Refining a nanobody against a Bacillaceae transposase

Our target is a transposase from the Bacillaceae, or possibly one domain of it: MMKRGERMKTTRACKINSITKEQTEALITLIRTFESAKRYSFNRLIEGENEKELIKKLQLKYLLNKRFCEDAVLRAQTILSSQKELLPV

Our binder starts as this nanobody: EVQLVESGGGLVQPGGSLRLSCAASGFSLSLYDMSWVRQAPGKGLEWIGYINLIGNIDYNPSLKSLVTISRDNSKNTLYLQMNSLRAEDTATYYCARENFTGFELADWGQGTTVTVSS

This is the structural model for those sequences.
């Protein structure tokens, strides 16, 4: 049952019945690029870099849209917070 | 076909210097994070450092004063400069192409051996 006020969503993203080799390679490249940005962000956060400035650097350097840059920094922050809670070593 | 071929290893005296090369074929180095890793005889793998796809270089803090990573994109070649070598730096040195897919961790070369001995 749809929630009140919810627009009808198509399952367009779920209706792609076949993915070409080119689409697969583009997705893999995006995943690789995102993981590289996340690793870079983690290292810069350890050094104390400000997260808002880091997001701007990613947008300029990684050719990722802003949302992906924000998410890469957010996920790096989550990993860092998890490590601080495991502190003894 | 992805291939990584390390070279430049050999016997060197303590305090000496050596430059290792990693010739890549089948892909462009500038599109991947690339690492140097070493394994001393009977020991586990030790990460030396990497150059990422935007050109940033990070090092293992314990090795930072001894090594310099660089690359030459026109030659599709990665370099590791090592200085002030000690007996404990005796190892097989590998370059690796980092793959952050769900199915691959990294592609590795066959390694080049550095022996530091008087």
């Amino acid at each position: 049952m749809m929630k009140r006020g919810e627009r009808m969503k198509t399952t367009r993203a779920c209706k792609i019945n076949s993915i070409t080799k080119e689409q697969t390679e583009a997705l893999i490249t995006l995943i690789r690029t995102f993981e590289s940005a996340k690793r870079y962000s983690f290292n810069r956060l350890i050094e104390g870099e400000n997260e808002k400035e880091l997001i701007k650097k990613l947008q300029l350097k990684y050719l990722l849209n802003k949302r992906f840059c924000e998410d890469a920094v957010l996920r790096a922050q989550t990993i860092l917070s998890s490590q601080k809670e495991l502190l003894p070593v | 076909e992805v291939q990584l071929v390390e070279s430049g290893g050999g016997l060197v005296q303590p305090g000496g210097s050596l430059r290792l090369s990693c010739a890549a074929s089948g892909f462009s180095l500038s599109l991947y994070d690339m690492s140097w890793v070493r394994q001393a005889p009977g020991k586990g793998l030790e990460w030396i450092g990497y150059i990422n796809l935007i050109g940033n270089i990070d090092y293992n803090p314990s090795l930072k004063s001894l090594v310099t990573i660089s690359r030459d994109n026109s030659k599709n070649t990665l370099y590791l400069q090592m200085n002030s070598l000690r007996a404990e730096d005796t190892a097989t040195y590998y370059c690796a192409r980092e793959n952050f897919t769900g199915f691959e961790l990294a592609d590795w070369g066959q390694g080049t051996t550095v022996t530091v001995s008087s």

The site is helical. On the target, Arg32, Glu35 and Ser36 lead along to Arg39, Tyr40, Asn43, Arg44 and Glu47, with Lys61 and Tyr62 nearby. The nanobody meets it with positions 31 to 33 of CDR1, 50 to 58 of CDR2 and 100 of CDR3, numbered straight along the chain rather than by an antibody scheme.

Every structure and outcome here is a computer prediction, untested by experiment. Each round makes swaps in the best design so far, which we call the parent.

Round one is in CDR2. Under Asn52→Val and Ile54→Met, predicted affinity for the target drops sharply. In the parent, Asn52 hydrogen-bonds to target Tyr62, while Ile54 rests against target Tyr40, Lys61 and Tyr62. Valine cannot make that bond, and methionine is more flexible than isoleucine. Either could matter, but the variant cannot be placed reliably, so we have no new contacts to read.

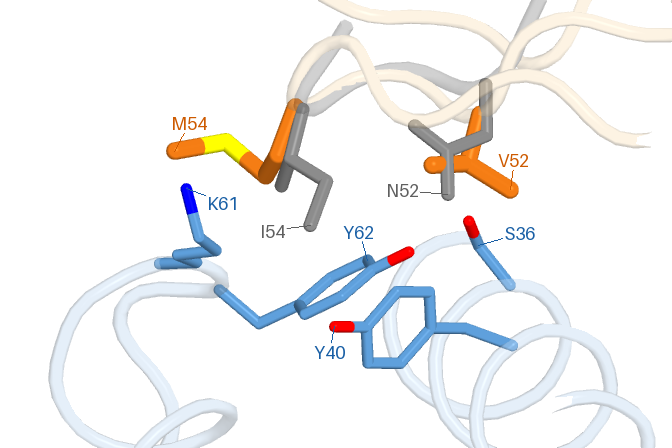
Asn52→Val and Ile54→Met near target Tyr40, Lys61 and Tyr62, with old side chains gray, new ones orange and target residues blue. The close-ups each come from a single predicted structure, whose polar contacts are dashed; only those that persist from model to model count as bonds in the text.

Following Tyr50→Arg and Asp58→Gly in round two, the complex shows badly impaired binding in the prediction. Tyr50 lies against target Arg39, and Asp58 has a hydrogen bond to target Asn43 and a salt bridge to target Arg44. No dependable pose emerges, but losing a ring and an acid plausibly removes support from both arginines.

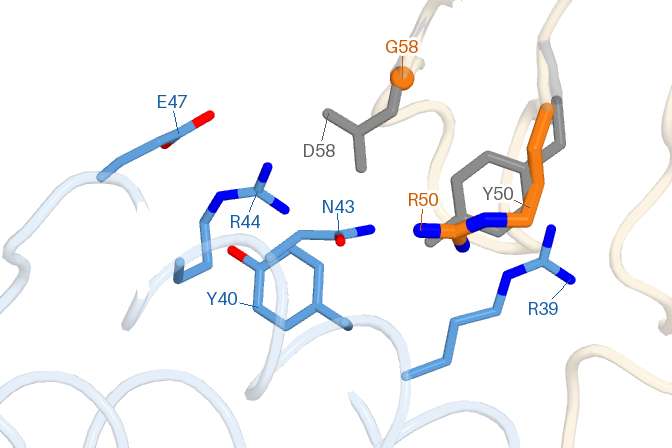
Tyr50→Arg and Asp58→Gly, laid onto the parent's pose, near target Arg39, Asn43 and Arg44.

Round three pairs Tyr50→Arg with Leu53→Phe, and the binder is expected to be far looser than the parent. Leu53 fits against target Ser36 and Tyr62, where a phenyl ring may be too bulky. The variant's position is uncertain, though, and losing Tyr50 could be enough by itself.

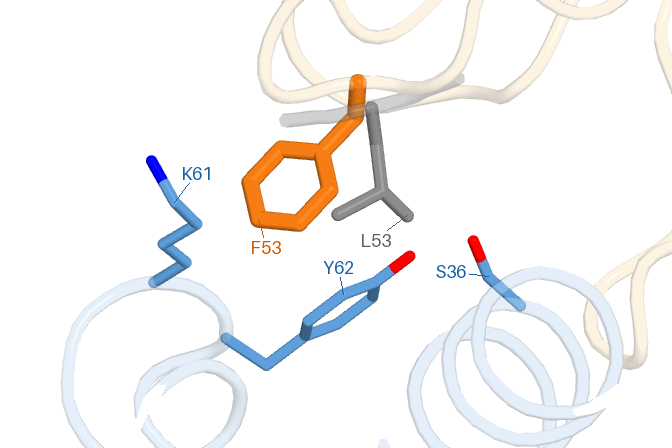
Leu53→Phe, laid onto the parent's pose, near target Ser36, Lys61 and Tyr62.

In round four, under Leu31→Tyr and Asn52→Tyr, predicted affinity goes up. In CDR1, Leu31 only grazes target Arg32, whereas Tyr31 makes a backbone hydrogen bond with it. In CDR2, Tyr52 gives up the asparagine's bond to target Tyr62, but lies against target Arg39 and Tyr40 and hydrogen-bonds to target Asn43. Tyrosine seems suited to this spot, offering a broad ring with a polar tip. Nearby, Asp33 settles against target Ser36, and Tyr50 gains a hydrogen bond to target Arg39. We cannot divide the credit between the swaps, and both go into the new parent.

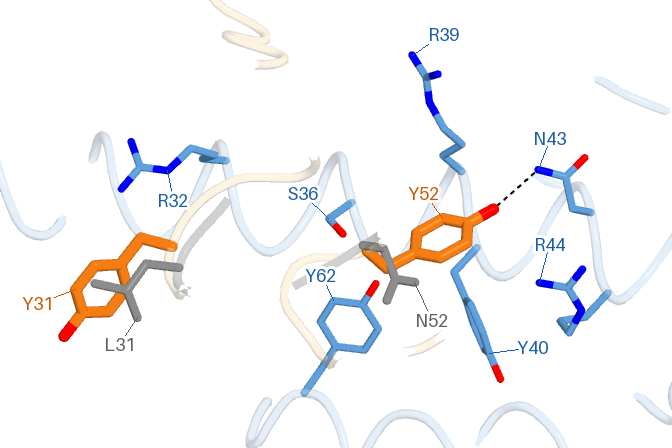
Leu31→Tyr and Asn52→Tyr near target Arg32, Arg39, Tyr40 and Asn43.

Following Asp33→Gln and Tyr50→Gln in round five, modelled binding is severely impaired. Asp33 touches and hydrogen-bonds to target Ser36, and Tyr50 does the same with target Arg39. Glutamine can hydrogen-bond too, but it has neither the aspartate's charge nor the tyrosine's flat face. Without a trustworthy pose, that explanation remains an inference.

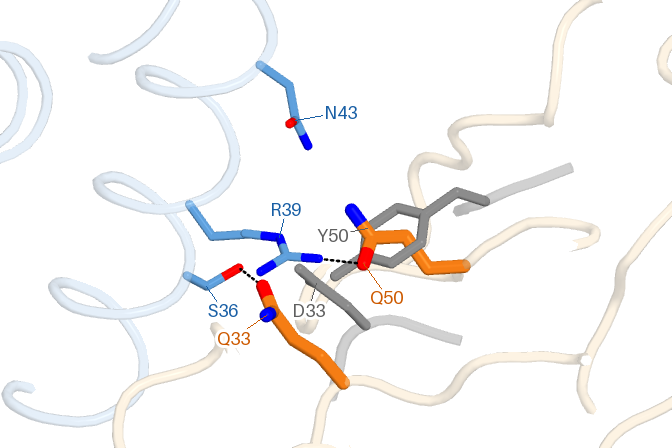
Asp33→Gln and Tyr50→Gln near target Ser36, Arg39 and Asn43.

Round six brings Tyr50→Arg and Ile54→Phe, and the binder is predicted to be much looser than the parent. Phe54 keeps the isoleucine's partners, target Tyr40, Lys61 and Tyr62. Arg50 still touches target Arg39, but loses the hydrogen bond and brings positive charges together. That makes position 50 the likelier cause, even though binder Asp33 gains a salt bridge to the same arginine.

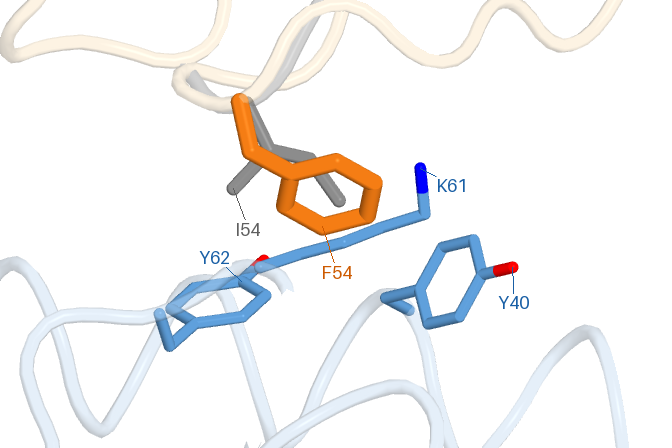
Ile54→Phe near target Tyr40, Lys61 and Tyr62.

Under Ile54→Phe and Phe100→Ile, in round seven, computed affinity falls steeply. Position 54 again keeps its partners. In CDR3, Phe100 spans target Arg32, Glu35 and Arg39, but isoleucine reaches only Arg32 of these, and the nanobody shifts on the target. The ring probably covers those long side chains in a way that a smaller, branched group cannot.

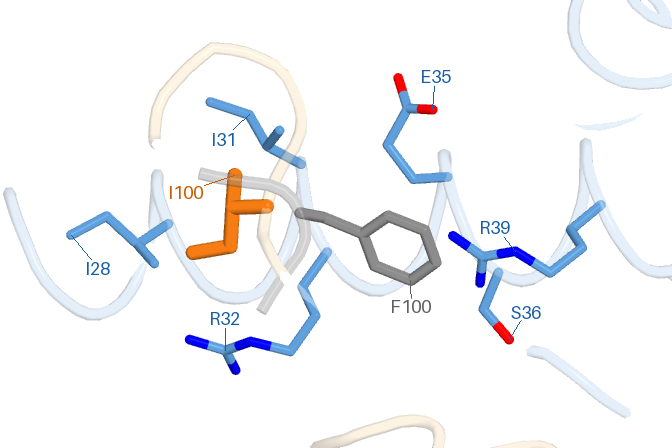
Phe100→Ile near target Ile31, Arg32, Glu35 and Arg39.

Following Tyr52→Asn and Phe100→Ile in round eight, the complex is predicted to bind far less well. Asn52 recovers its bond to target Tyr62 at the cost of the tyrosine's contacts with target Arg39, Tyr40 and Asn43. Ile100 leaves the phenylalanine's partners for target Ile31. Target Arg39 gains a salt bridge from binder Asp33 but loses its hydrogen bond with binder Tyr50. Taking both rings away from this helix probably costs more than the new contacts return.

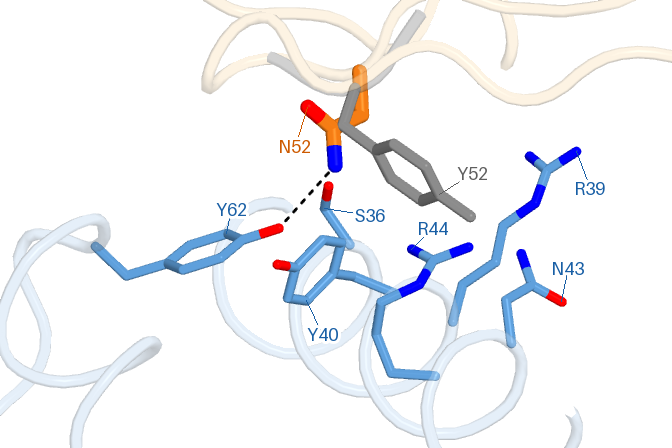
Tyr52→Asn near target Arg39, Tyr40, Asn43 and Tyr62.

Round nine tries Tyr32→Leu with Asp58→Ser, and the expected grip is far looser than the parent's. Leu32 still touches target Arg32, without the tyrosine's hydrogen bond. Ser58 replaces the salt bridge to target Arg44 with a hydrogen bond. The whole binder also moves: Tyr31 loses its backbone bond to target Arg32, Phe100 leaves target Glu35, and binder Arg97 comes close to the like-charged target Arg32. New contacts from binder Asp33 and Glu98 to target Arg39 apparently do not compensate.

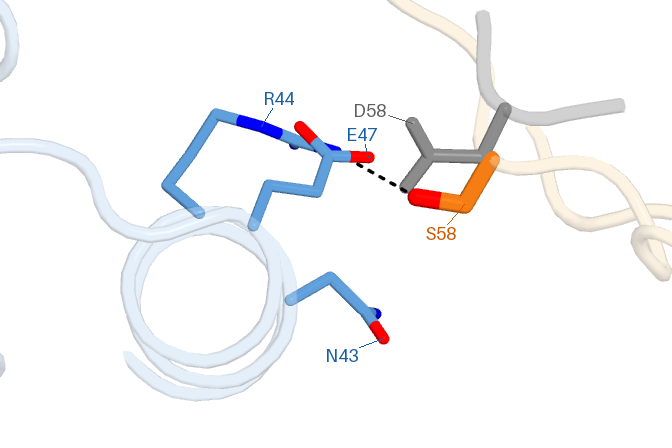
Asp58→Ser near target Asn43, Arg44 and Glu47.

In round ten, under Tyr32→Trp and Asp58→Glu, predicted affinity goes down a long way. Trp32 stays against target Arg32 but loses the hydrogen bond. Glu58 keeps the salt bridge to target Arg44, remains near the like-charged target Glu47, and adds contact with target Asn43. These modest changes do not readily explain so large a loss.

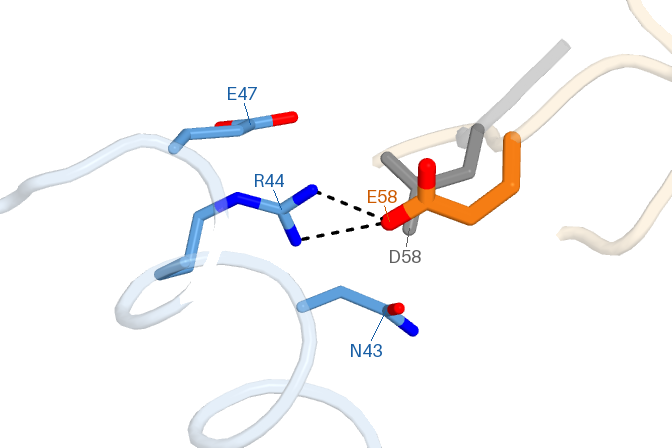
Asp58→Glu near target Asn43, Arg44 and Glu47.

Following Tyr52→Asn and Asn56→Tyr in round eleven, computed binding is greatly impaired. In the parent, both positions lean on target Tyr40, and Tyr52 also reaches target Arg39 and Asn43. The variant finds no convincing placement, so we can only suggest that a ring at 56 does not stand in for the one at 52.

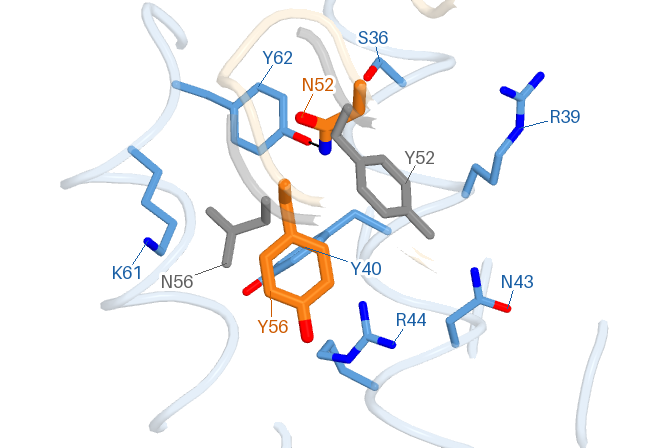
Tyr52→Asn and Asn56→Tyr near target Arg39, Tyr40, Asn43 and Arg44.

Round twelve makes Tyr32→Met and Asp33→Asn in CDR1, and the binder is modelled as much looser than the parent. The original pair hydrogen-bond to target Arg32 and Ser36, respectively. Methionine lacks the ring and hydroxyl, and asparagine keeps the aspartate's shape without its charge. Either loss could hurt on this arginine-rich surface, but the new pose is too uncertain to tell.

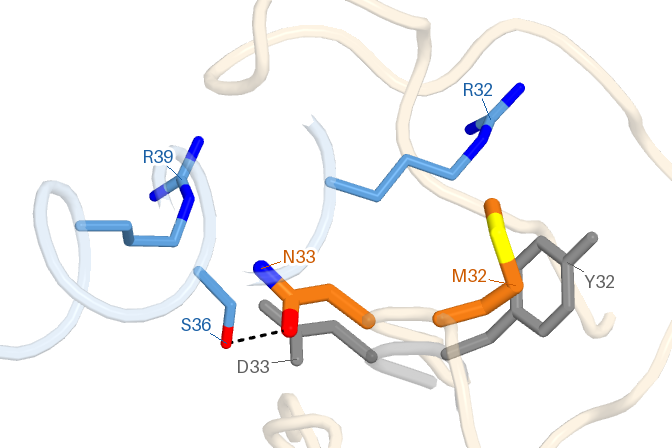
Tyr32→Met and Asp33→Asn near target Arg32, Ser36 and Arg39.

Under Tyr52→Asn and Ile54→Leu, in round thirteen, predicted affinity falls heavily, and there is no reliable pose to inspect. Leucine moves the branch point of the side chain facing target Tyr40, Lys61 and Tyr62. Removing Tyr52 from target Arg39, Tyr40 and Asn43 looks the larger change, though it is never reversed on its own.

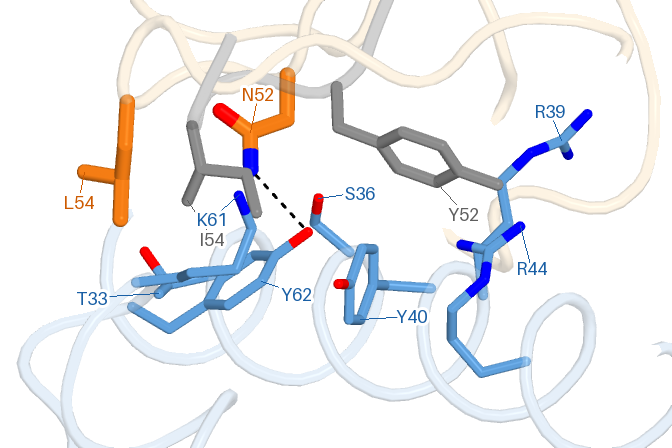
Tyr52→Asn and Ile54→Leu near target Arg39, Tyr40, Lys61 and Tyr62.

Following Ile54→Trp and Asn56→Phe in round fourteen, the complex shows improved binding in the prediction. Trp54 keeps the contacts with target Tyr40, Lys61 and Tyr62 and adds a hydrogen bond to that Tyr62. Its ring carries an NH donor, which the other side chains tried here lack. Phe56 stays on target Tyr40 and extends to target Arg44. Broader coverage and the added bond plausibly both help, although neither swap is isolated. The pair is carried forward as the new parent.

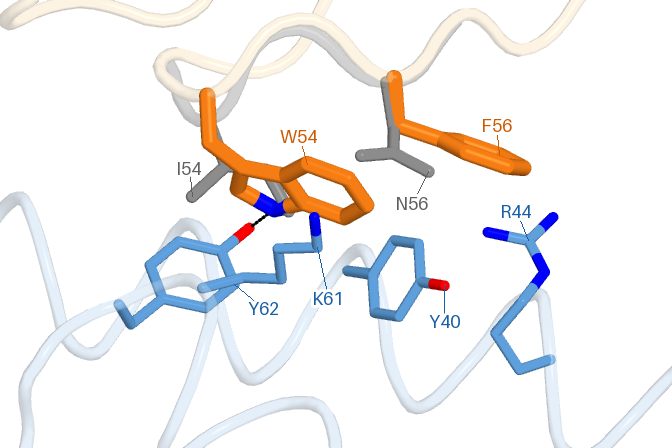
Ile54→Trp and Asn56→Phe near target Tyr40, Arg44, Lys61 and Tyr62.

Round fifteen combines Tyr50→Asp and Asp58→Glu, and the binder is expected to be far looser than the parent. Asp50 trades the ring's packing against target Arg39 for a salt bridge, and binder Asp33 forms one there too. Glu58 keeps its links to target Asn43 and Arg44. So added charge pairs need not help. Variants with positive, neutral and negative replacements at 50 all fare poorly, which suggests that the ring matters, though the longer acid at 58 may also contribute.

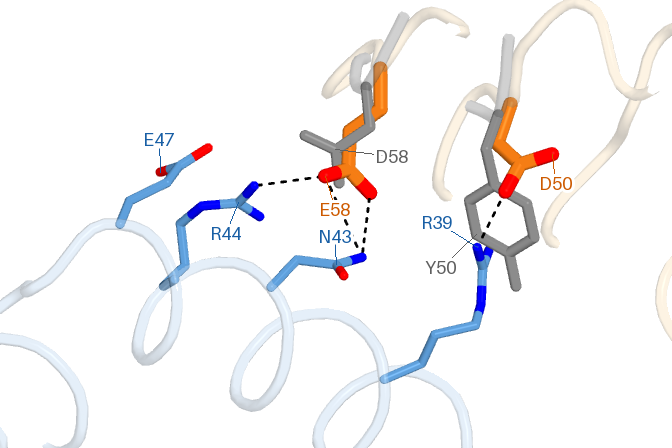
Tyr50→Asp and Asp58→Glu near target Arg39, Asn43, Arg44 and Glu47.

In round sixteen, under Asp33→Leu and Tyr52→Glu, computed affinity goes down sharply. Leucine's side chain cannot keep the hydrogen bond to target Ser36, and glutamate has no ring to lay against target Arg39 and Tyr40. Those are plausible causes only, since the variant cannot be positioned with confidence.

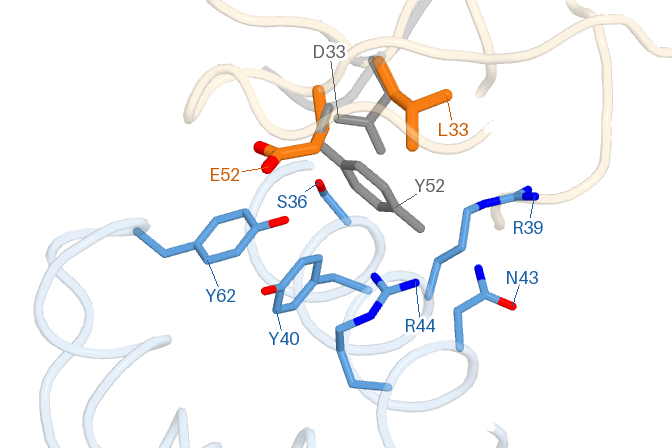
Asp33→Leu and Tyr52→Glu, laid onto the parent's pose, near target Ser36, Arg39, Tyr40 and Asn43.

The best design overall is therefore the one from round fourteen, carrying Leu31→Tyr, Asn52→Tyr, Ile54→Trp and Asn56→Phe. Its interface is modelled with confidence, and it is predicted to bind far better than the starting nanobody.

Here is its sequence: EVQLVESGGGLVQPGGSLRLSCAASGFSLSYYDMSWVRQAPGKGLEWIGYIYLWGFIDYNPSLKSLVTISRDNSKNTLYLQMNSLRAEDTATYYCARENFTGFELADWGQGTTVTVSS

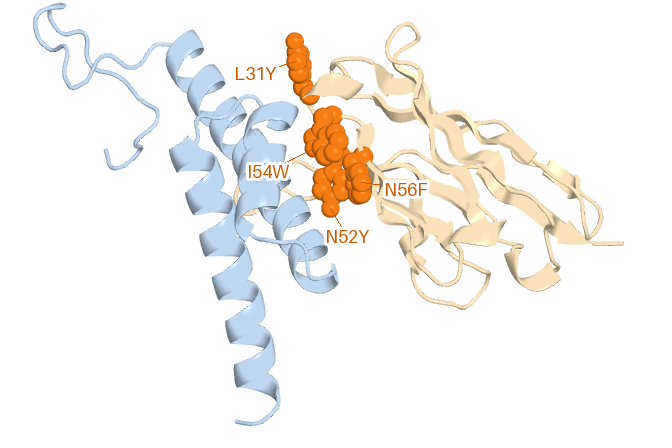
The whole final complex, with the target pale blue, the binder pale orange and the side chains that differ from the start as orange spheres.

So what does this target want? The predictions favor an aromatic CDR2: Tyr50 against target Arg39, and Tyr52, Trp54 and Phe56 around target Tyr40, with Tyr52 hydrogen-bonding to target Asn43 and Trp54 to target Tyr62. Leu53 also rests on that Tyr62. They favor short acids on either side, Asp33 at target Ser36 and Asp58 at target Asn43 and Arg44. Around target Arg32, they favor a backbone bond from Tyr31 and the rings of Tyr32 and Phe100, the latter also covering target Glu35.

They disfavor designs that give up the rings at binder positions 32, 50, 52 or 100, or that neutralize either aspartate or lengthen the one at 58. Because the swaps come in pairs, each single preference is an inference. Taken together, the predictions favor covering this charged surface with rings and well-placed hydrogen bonds, and avoiding the trade of a well-seated ring for an extra salt bridge.